Researcher: The target is an ASCH domain-containing protein from an unclassified Streptomyces: MNSQSLYFHPDYLDAVRAGRKTTTVRFRDPVEAGPVSLVFELDEEVVLPGVVTQVTEKTVARLSDVDARADGFRDLAELHDRLRYHYPDIGPADTITVVHFRPVR

The starting binder is a nanobody: QVKLQESGGGLVQPGGSLRLSCASSVPVSSLDILGWYRQAPGKQRELVAGITRDGATFYADSVKGRFTISRDDAKNTVFLQMNSLTTEDTAVYYCNALRFGDGDDAEYWGQGTQVTVSS

Predicted structure:
């Protein structure tokens, strides 16, 4: 079975389980709708079965506070800070993927 | 062992509609993800649509707005309504089910049903 995985910093585990983080923003990382393993890199790896329900594209400049809150952040400024931390060369004209997902329950 | 049996395939003209059915040997409410995949000649098998145990649906971009997945728990059946068909939809369509268990996940496939869209 060729299923895809989405990898997350362990700090996101609680937010994903609680439904507070329902999207992840990715850059140069193709993602398709369908079953997915949600992998959290703790001391012992935690894997939740999940599903990608929708994949959309937009530029960084088009991200909004609504996007940020769905991604588990307080506001757009926090989301921008996280993107620059993970992708130091990212700029406003770059295309990113908004991946809608959730654990299977 | 879960058994899945597809039906409803056939020959249809472009712009036409078909409804595929997938009967399950176990309650569909016992399966975590049910879905449809397709494989055209010379291409890799690809997702078409899926539905979770709690009713969330997802679709490949190529079929959004034209195809609808649904299920009928009383009949142990998953359906795929296919509208506005084009020749690009020609493929063998397979029913798929995932069950996540303690230890090992399980995946089940039907034998497939041919859909041919041709004038």
């Amino acid at each position: 079975m060729n299923s895809q995985s989405l990898y997350f910093h362990p700090d996101y585990l609680d937010a994903v389980r609680a439904g507070r983080k329902t999207t992840t923003v990715r850059f140069r990382d193709p993602v398709e709708a369908g079953p997915v393993s949600l992998v959290f890199e703790l001391d012992e790896e935690v894997v939740l079965p999940g599903v990608v329900t929708q994949v959309t594209e937009k530029t960084v400049a088009r991200l909004s506070d609504v996007d940020a809150r769905a991604d588990g952040f307080r506001d757009l400024a926090e989301l921008h800070d996280r993107l620059r931390y993970h992708y130091p060369d990212i700029g406003p004209a770059d295309t990113i993927t908004v991946v809608h997902f959730r654990p299977v329950r | 062992q879960v058994k899945l049996q597809e039906s409803g395939g056939g020959l249809v003209q472009p712009g036409g509609s078909l409804r595929l059915s997938c009967a399950s040997s176990v309650p569909v409410s016992s399966l975590d993800i049910l879905g449809w995949y397709r494989q055209a000649p010379g291409k890799q098998r690809e997702l078409v649509a899926g539905i979770t145990r709690d009713g969330a649906t997802f679709y490949a971009d190529s079929v959004k707005g034209r195809f609808t997945i649904s299920r009928d728990d009383a009949k142990n059946t998953v359906f795929l309504q296919m509208n506005s068909l084009t020749t690009e939809d020609t493929a063998v369509y397979y029913c798929n089910a995932l069950r996540f268990g303690d230890g090992d996940d399980a995946e089940y496939w039907g034998q497939g049903t041919q859909v041919t869209v041709s004038s």

How does it sit?

Modeller: All structures and binding effects here are predicted by computation, not measured. Numbering is sequential along each chain, not an antibody scheme.

In the nanobody's CDR2, T52 and D54 bond with target R102, while F58 covers target A33, G34, P35, V51 and T53. CDR1 meets target P35 and V104, framework L47 touches target A33, and CDR3 spans target M1, P35, P49 and V104.

Researcher: Take A to E at position 56 in CDR2, where alanine grazes target R102.

Modeller: Computed binding goes up, making this the baseline. E56 rests against target T53 and forms a salt bridge with R102, probably supplying reach and charge that alanine lacks.

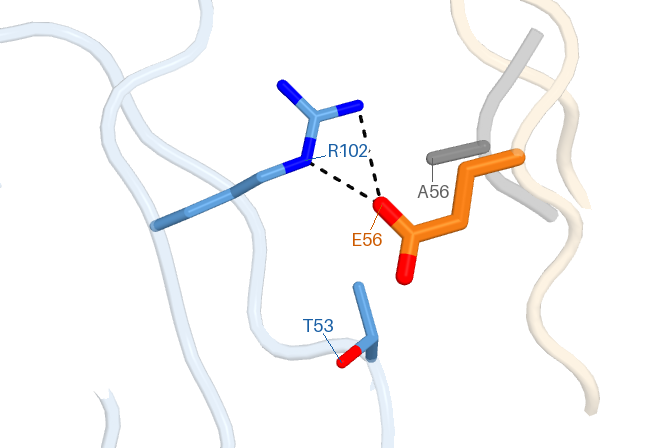
A to E at position 56 beside target T53 and R102, with the old side chain gray, the new orange and target residues blue. Dashes in these pictures mark polar contacts in a single prediction; a bond that most other predictions lack is treated as absent in the text.

Researcher: What about E to W at position 107 in CDR3? The glutamate brushes target M1 and N2.

Modeller: The calculation disfavors it, so the baseline stays. W107 contacts target S3 and P35, but binder I33 loses target V104, which may outweigh the gain.

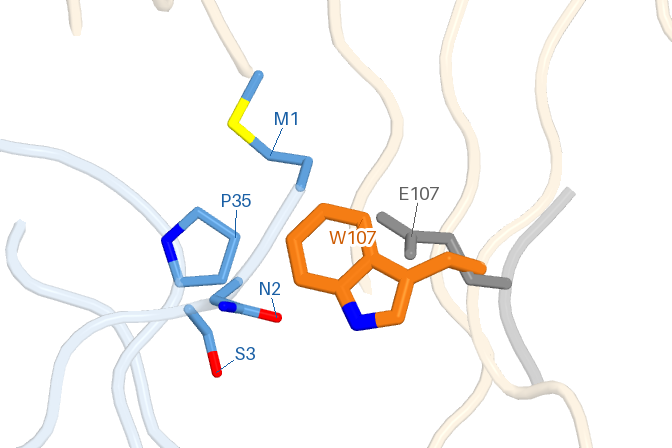
E to W at position 107, near target M1, N2, S3 and P35.

Researcher: Consider D to E at position 32, E to Y at 56, F to W at 100 and E to S at 107. D32 touches target V104 and R105, E56 pairs with target R102, F100 contacts target M1, P49, V104 and R105, and E107 skims the target's N-terminus.

Modeller: This candidate is predicted to bind far more weakly and is dropped. No reliable pose emerges, so contacts cannot explain why.

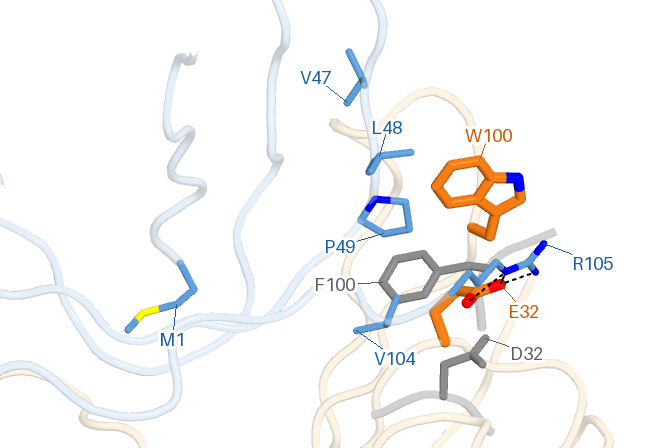
F to W at position 100 and D to E at 32, near target P49, V104 and R105.

Researcher: And S to D at position 30, L to I at 31, D to E at 105 and E to W at 107? The first two lack steady contacts, while D105 touches target M1 and E107 only grazes it.

Modeller: Together they are predicted to boost binding, and all four enter the baseline. E105 hydrogen-bonds to target S3, including its backbone. W107 bonds to the target's M1 backbone and lies against M1, N2, S3 and P35. D30 and I31 make no steady contact. Since W107 alone is disfavored, its value seems to depend on its companions.

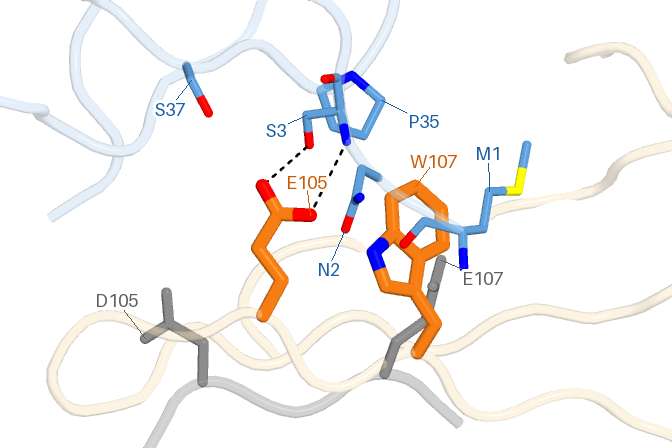
E to W at position 107 and D to E at 105, near target M1, S3 and P35.

Researcher: Next come I to S at position 33, T to D at 52, D to W at 54 and T to Q at 57. I33 touches target P35 and V51, T52 and D54 hold target R102, and T57 has no steady partner.

Modeller: Computed binding goes down sharply, and none is kept. The pose is uncertain, though losing both hydrophobic packing and a salt bridge is a plausible cause.

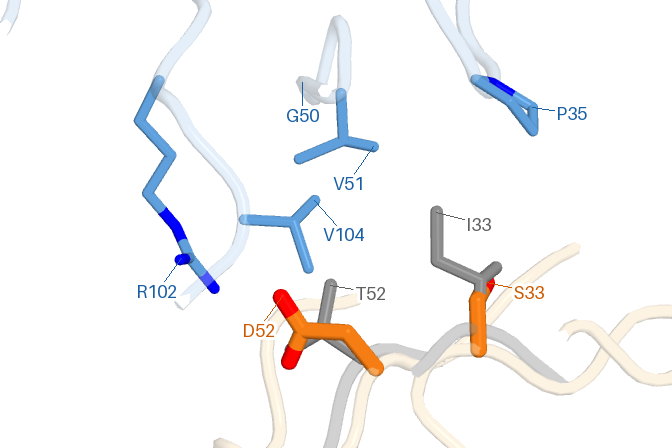
I to S at position 33 and T to D at 52, overlaid on the earlier pose near target P35, V51 and R102.

Researcher: What of I to M at position 33 alone, against target P35 and V51?

Modeller: It is strongly disfavored by the calculation, so I33 stays. There is no dependable pose, but this spot may suit branched isoleucine better than long, flexible methionine.

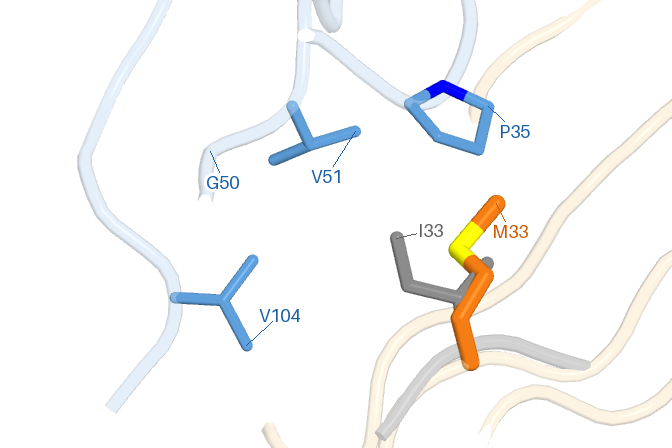
I to M at position 33, overlaid on the earlier pose near target P35, V51 and V104.

Researcher: Take E to V at position 56, L to E at 98, F to Y at 100 and W to E at 107. The old residues contact, respectively, the target's T53 and R102, its P35, its P49 and V104, and its N-terminus and P35.

Modeller: These replacements are predicted to diminish binding greatly, and the baseline stands. Y100 gains a backbone hydrogen bond to target R105, but V56 cannot form the salt bridge, E107 lacks steady contact, and binder T52 and E105 lose their hydrogen bonds. Those losses probably dominate.

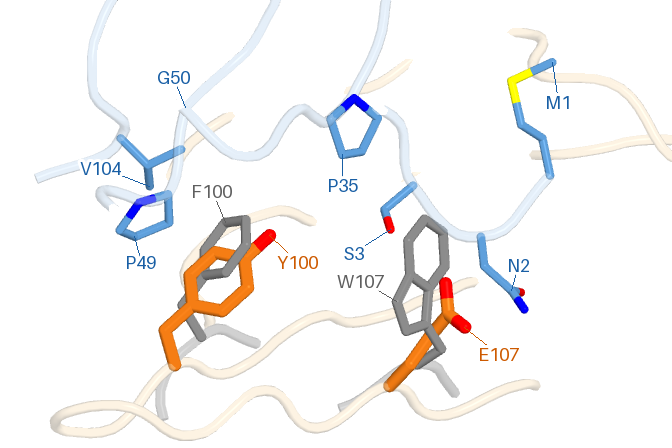
F to Y at position 100 and W to E at 107, near target M1, P35, P49 and V104.

Researcher: How about R to F at position 53 in CDR2? The arginine hardly reaches target R105.

Modeller: This candidate is predicted to bind more tightly and becomes the baseline. F53 lies against target V104 and R105, while binder I33 regains target V104 and F58 regains target P35. The ring likely adds packing and removes repulsion between arginines.

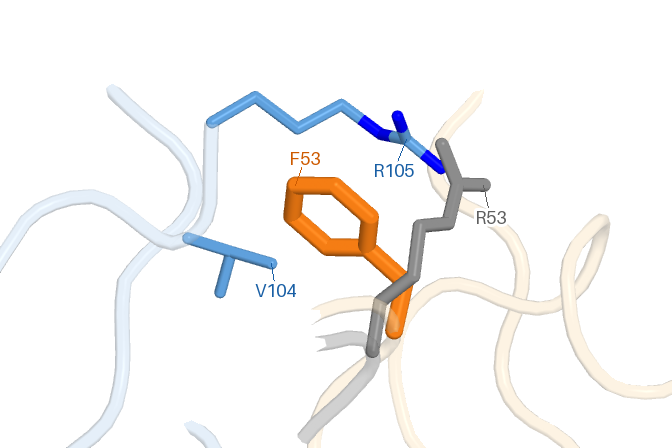
R to F at position 53, beside target V104 and R105.

Researcher: And F to E at position 53, where the ring meets target V104 and R105?

Modeller: Computed binding goes down, so F53 stays. E53 finds no steady partner, both regained contacts vanish, and binder D32 loses a salt bridge to target R105. Packing apparently matters more here than opposite charge.

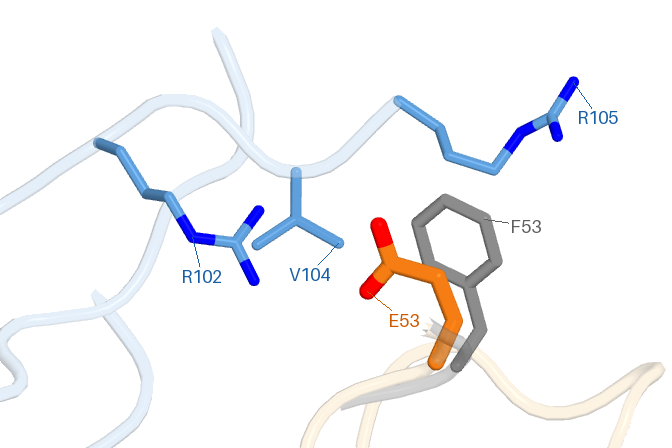
F to E at position 53, near target R102, V104 and R105.

Researcher: Consider E to Q at position 56, F to Q at 100, E to H at 105 and W to V at 107. The old residues engage target T53, R102, P49, V104, P35 and the N-terminus.

Modeller: The calculation heavily disfavors this set, and it is dropped. The pose shifts: Q56 hydrogen-bonds to target R102, Q100 moves to target L48, and H105 and V107 largely release the N-terminus. Weakening several anchors together probably explains it.

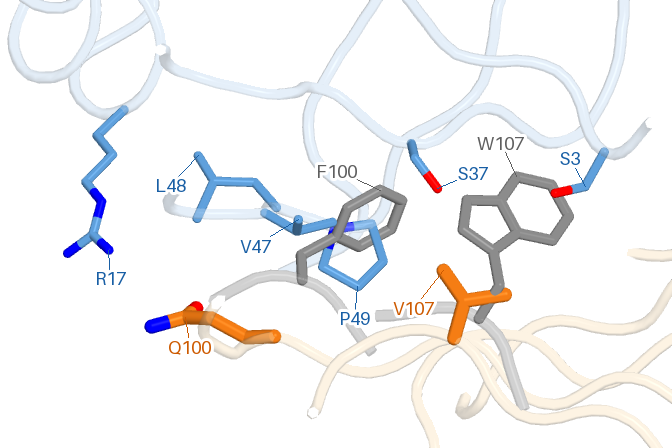
F to Q at position 100 and W to V at 107, near target S3, S37, L48 and P49, with the old binder overlaid on the new pose.

Researcher: What about F to D at position 53, F to Y at 100, G to S at 103 and E to T at 105? The rings cover target P49, V104 and R105, G103 has no steady contact, and E105 bonds to target S3.

Modeller: Computed binding goes down steeply, leaving the baseline unchanged. Y100 adds a hydrogen bond to the target's G50 backbone, but D53 and T105 disengage, which likely costs more.

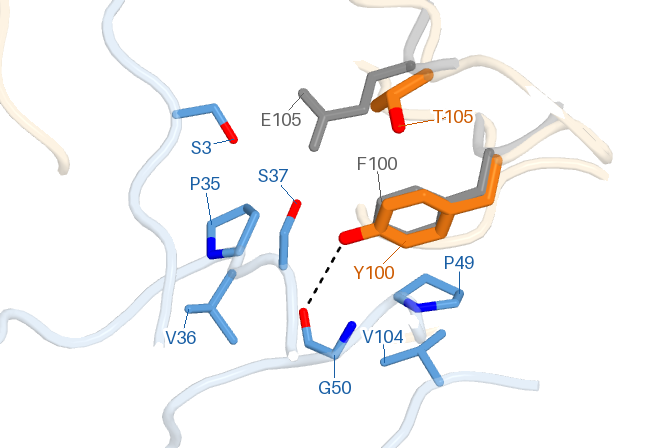
F to Y at position 100 and E to T at 105, near target S3, P49, G50 and V104.

Researcher: Then I to V at position 33, D to L at 54, F to I at 100 and E to Q at 105? I33 and F100 cover target P35, P49, V51 and V104, while D54 and E105 bond to target R102 and S3, respectively.

Modeller: This candidate is predicted to bind much more weakly and is set aside. Without a trustworthy pose the cause is unclear, although leucine cannot keep the salt bridge.

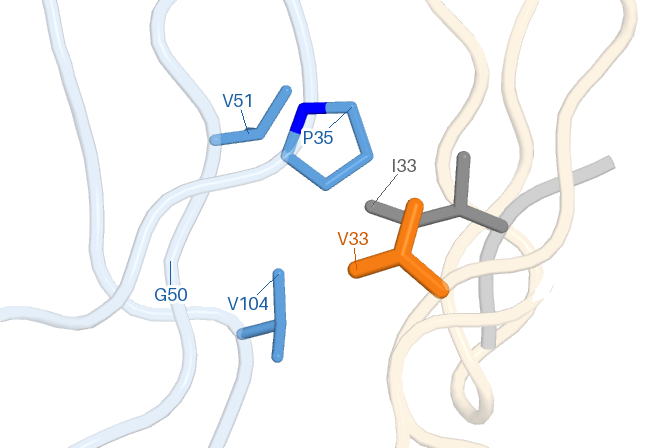
I to V at position 33, near target P35, V51 and V104.

Researcher: And F to V at position 100 alone? The ring touches target P49 and V104.

Modeller: Computed binding is about level, and the baseline keeps F100. Valine retains only target P49, suggesting that the full ring is dispensable.

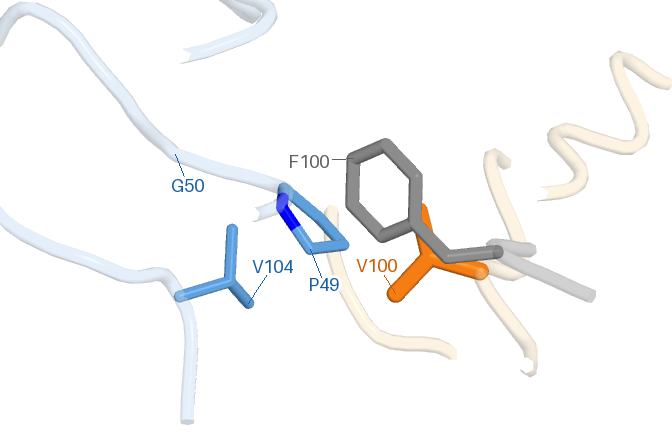
F to V at position 100, near target P49, G50 and V104.

Researcher: Take D to E at position 30, I to M at 33, Y to E at 59 and E to S at 105. D30 grazes target R105, Y59 grazes target A33, I33 meets target P35, V51 and V104, and E105 holds target S3.

Modeller: The combination is predicted to diminish binding severely and is not kept. M33 misses target V104, S105 releases target S3, and binder W107 loses its hydrogen bond. These seem likelier causes than E30 and E59, which remain peripheral.

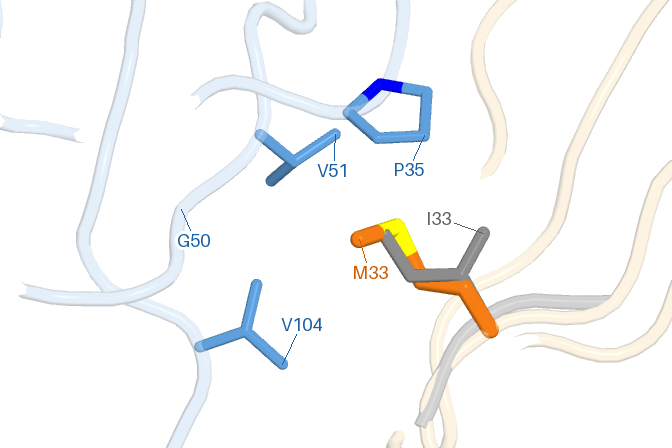
I to M at position 33, near target P35, V51 and V104.

Researcher: How about F to S at position 53, E to V at 56, D to G at 104 and W to E at 107? D104 has no steady partner, while the others contact the target's V104, R105, T53, R102, P35 and N-terminus.

Modeller: It is disfavored by the calculation, so the baseline holds. E107 still bonds to the target's M1 backbone, but S53 only skims target R105, and V56 touches target R102 without a salt bridge. Reduced packing and charge pairing may both contribute.

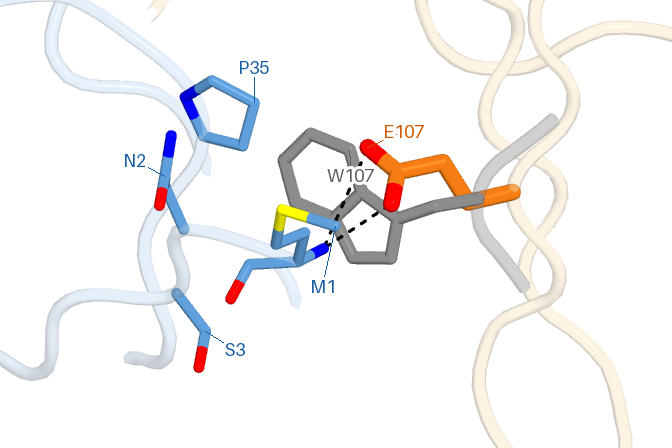
W to E at position 107, near target M1, N2, S3 and P35.

Researcher: Consider D to E at position 54, E to Y at 56, F to Q at 58 and F to I at 100. Both acids pair with target R102, F58 covers the patch around target G34, and F100 touches target P49 and V104.

Modeller: Computed binding goes far down, and none is retained. No pose is reliable, though disturbing the acids and F58 together could undermine CDR2's hold.

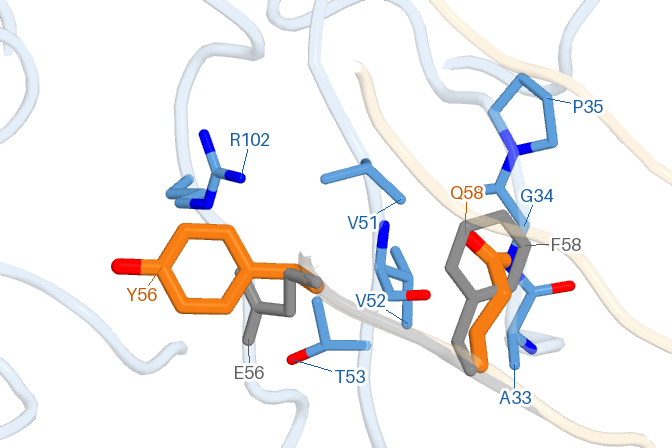
F to Q at position 58 and E to Y at 56, overlaid on the earlier pose near target P35, V51, T53 and R102.

Researcher: Which design comes out best?

Modeller: The baseline carrying D30, I31, F53, E56, E105 and W107 has a confidently modelled interface and is predicted to bind far more tightly than the start: QVKLQESGGGLVQPGGSLRLSCASSVPVSDIDILGWYRQAPGKQRELVAGITFDGETFYADSVKGRFTISRDDAKNTVFLQMNSLTTEDTAVYYCNALRFGDGDEAWYWGQGTQVTVSS

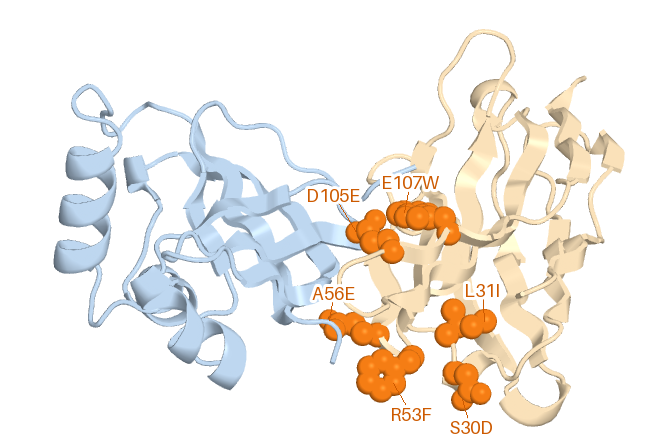
The final complex, with the target pale blue, the binder pale orange and side chains that differ from the start as orange spheres.

Researcher: What does this target want from a binder?

Modeller: The predictions favor hydrophobic packing bordered by polar anchors. Branched I33 and aromatic F53 and F58 cover the surface around target P35, V51 and V104. Acids at binder positions 54 and 56, with T52, hold target R102, while D32 pairs with target R105. E105 and W107 engage the target's N-terminus, though their benefit appears only in a combined replacement. Binder position 100 tolerates the smaller valine.

The calculations argue against methionine at binder position 33, an acid at 53, and combinations that strip the bonds to target R102 or S3.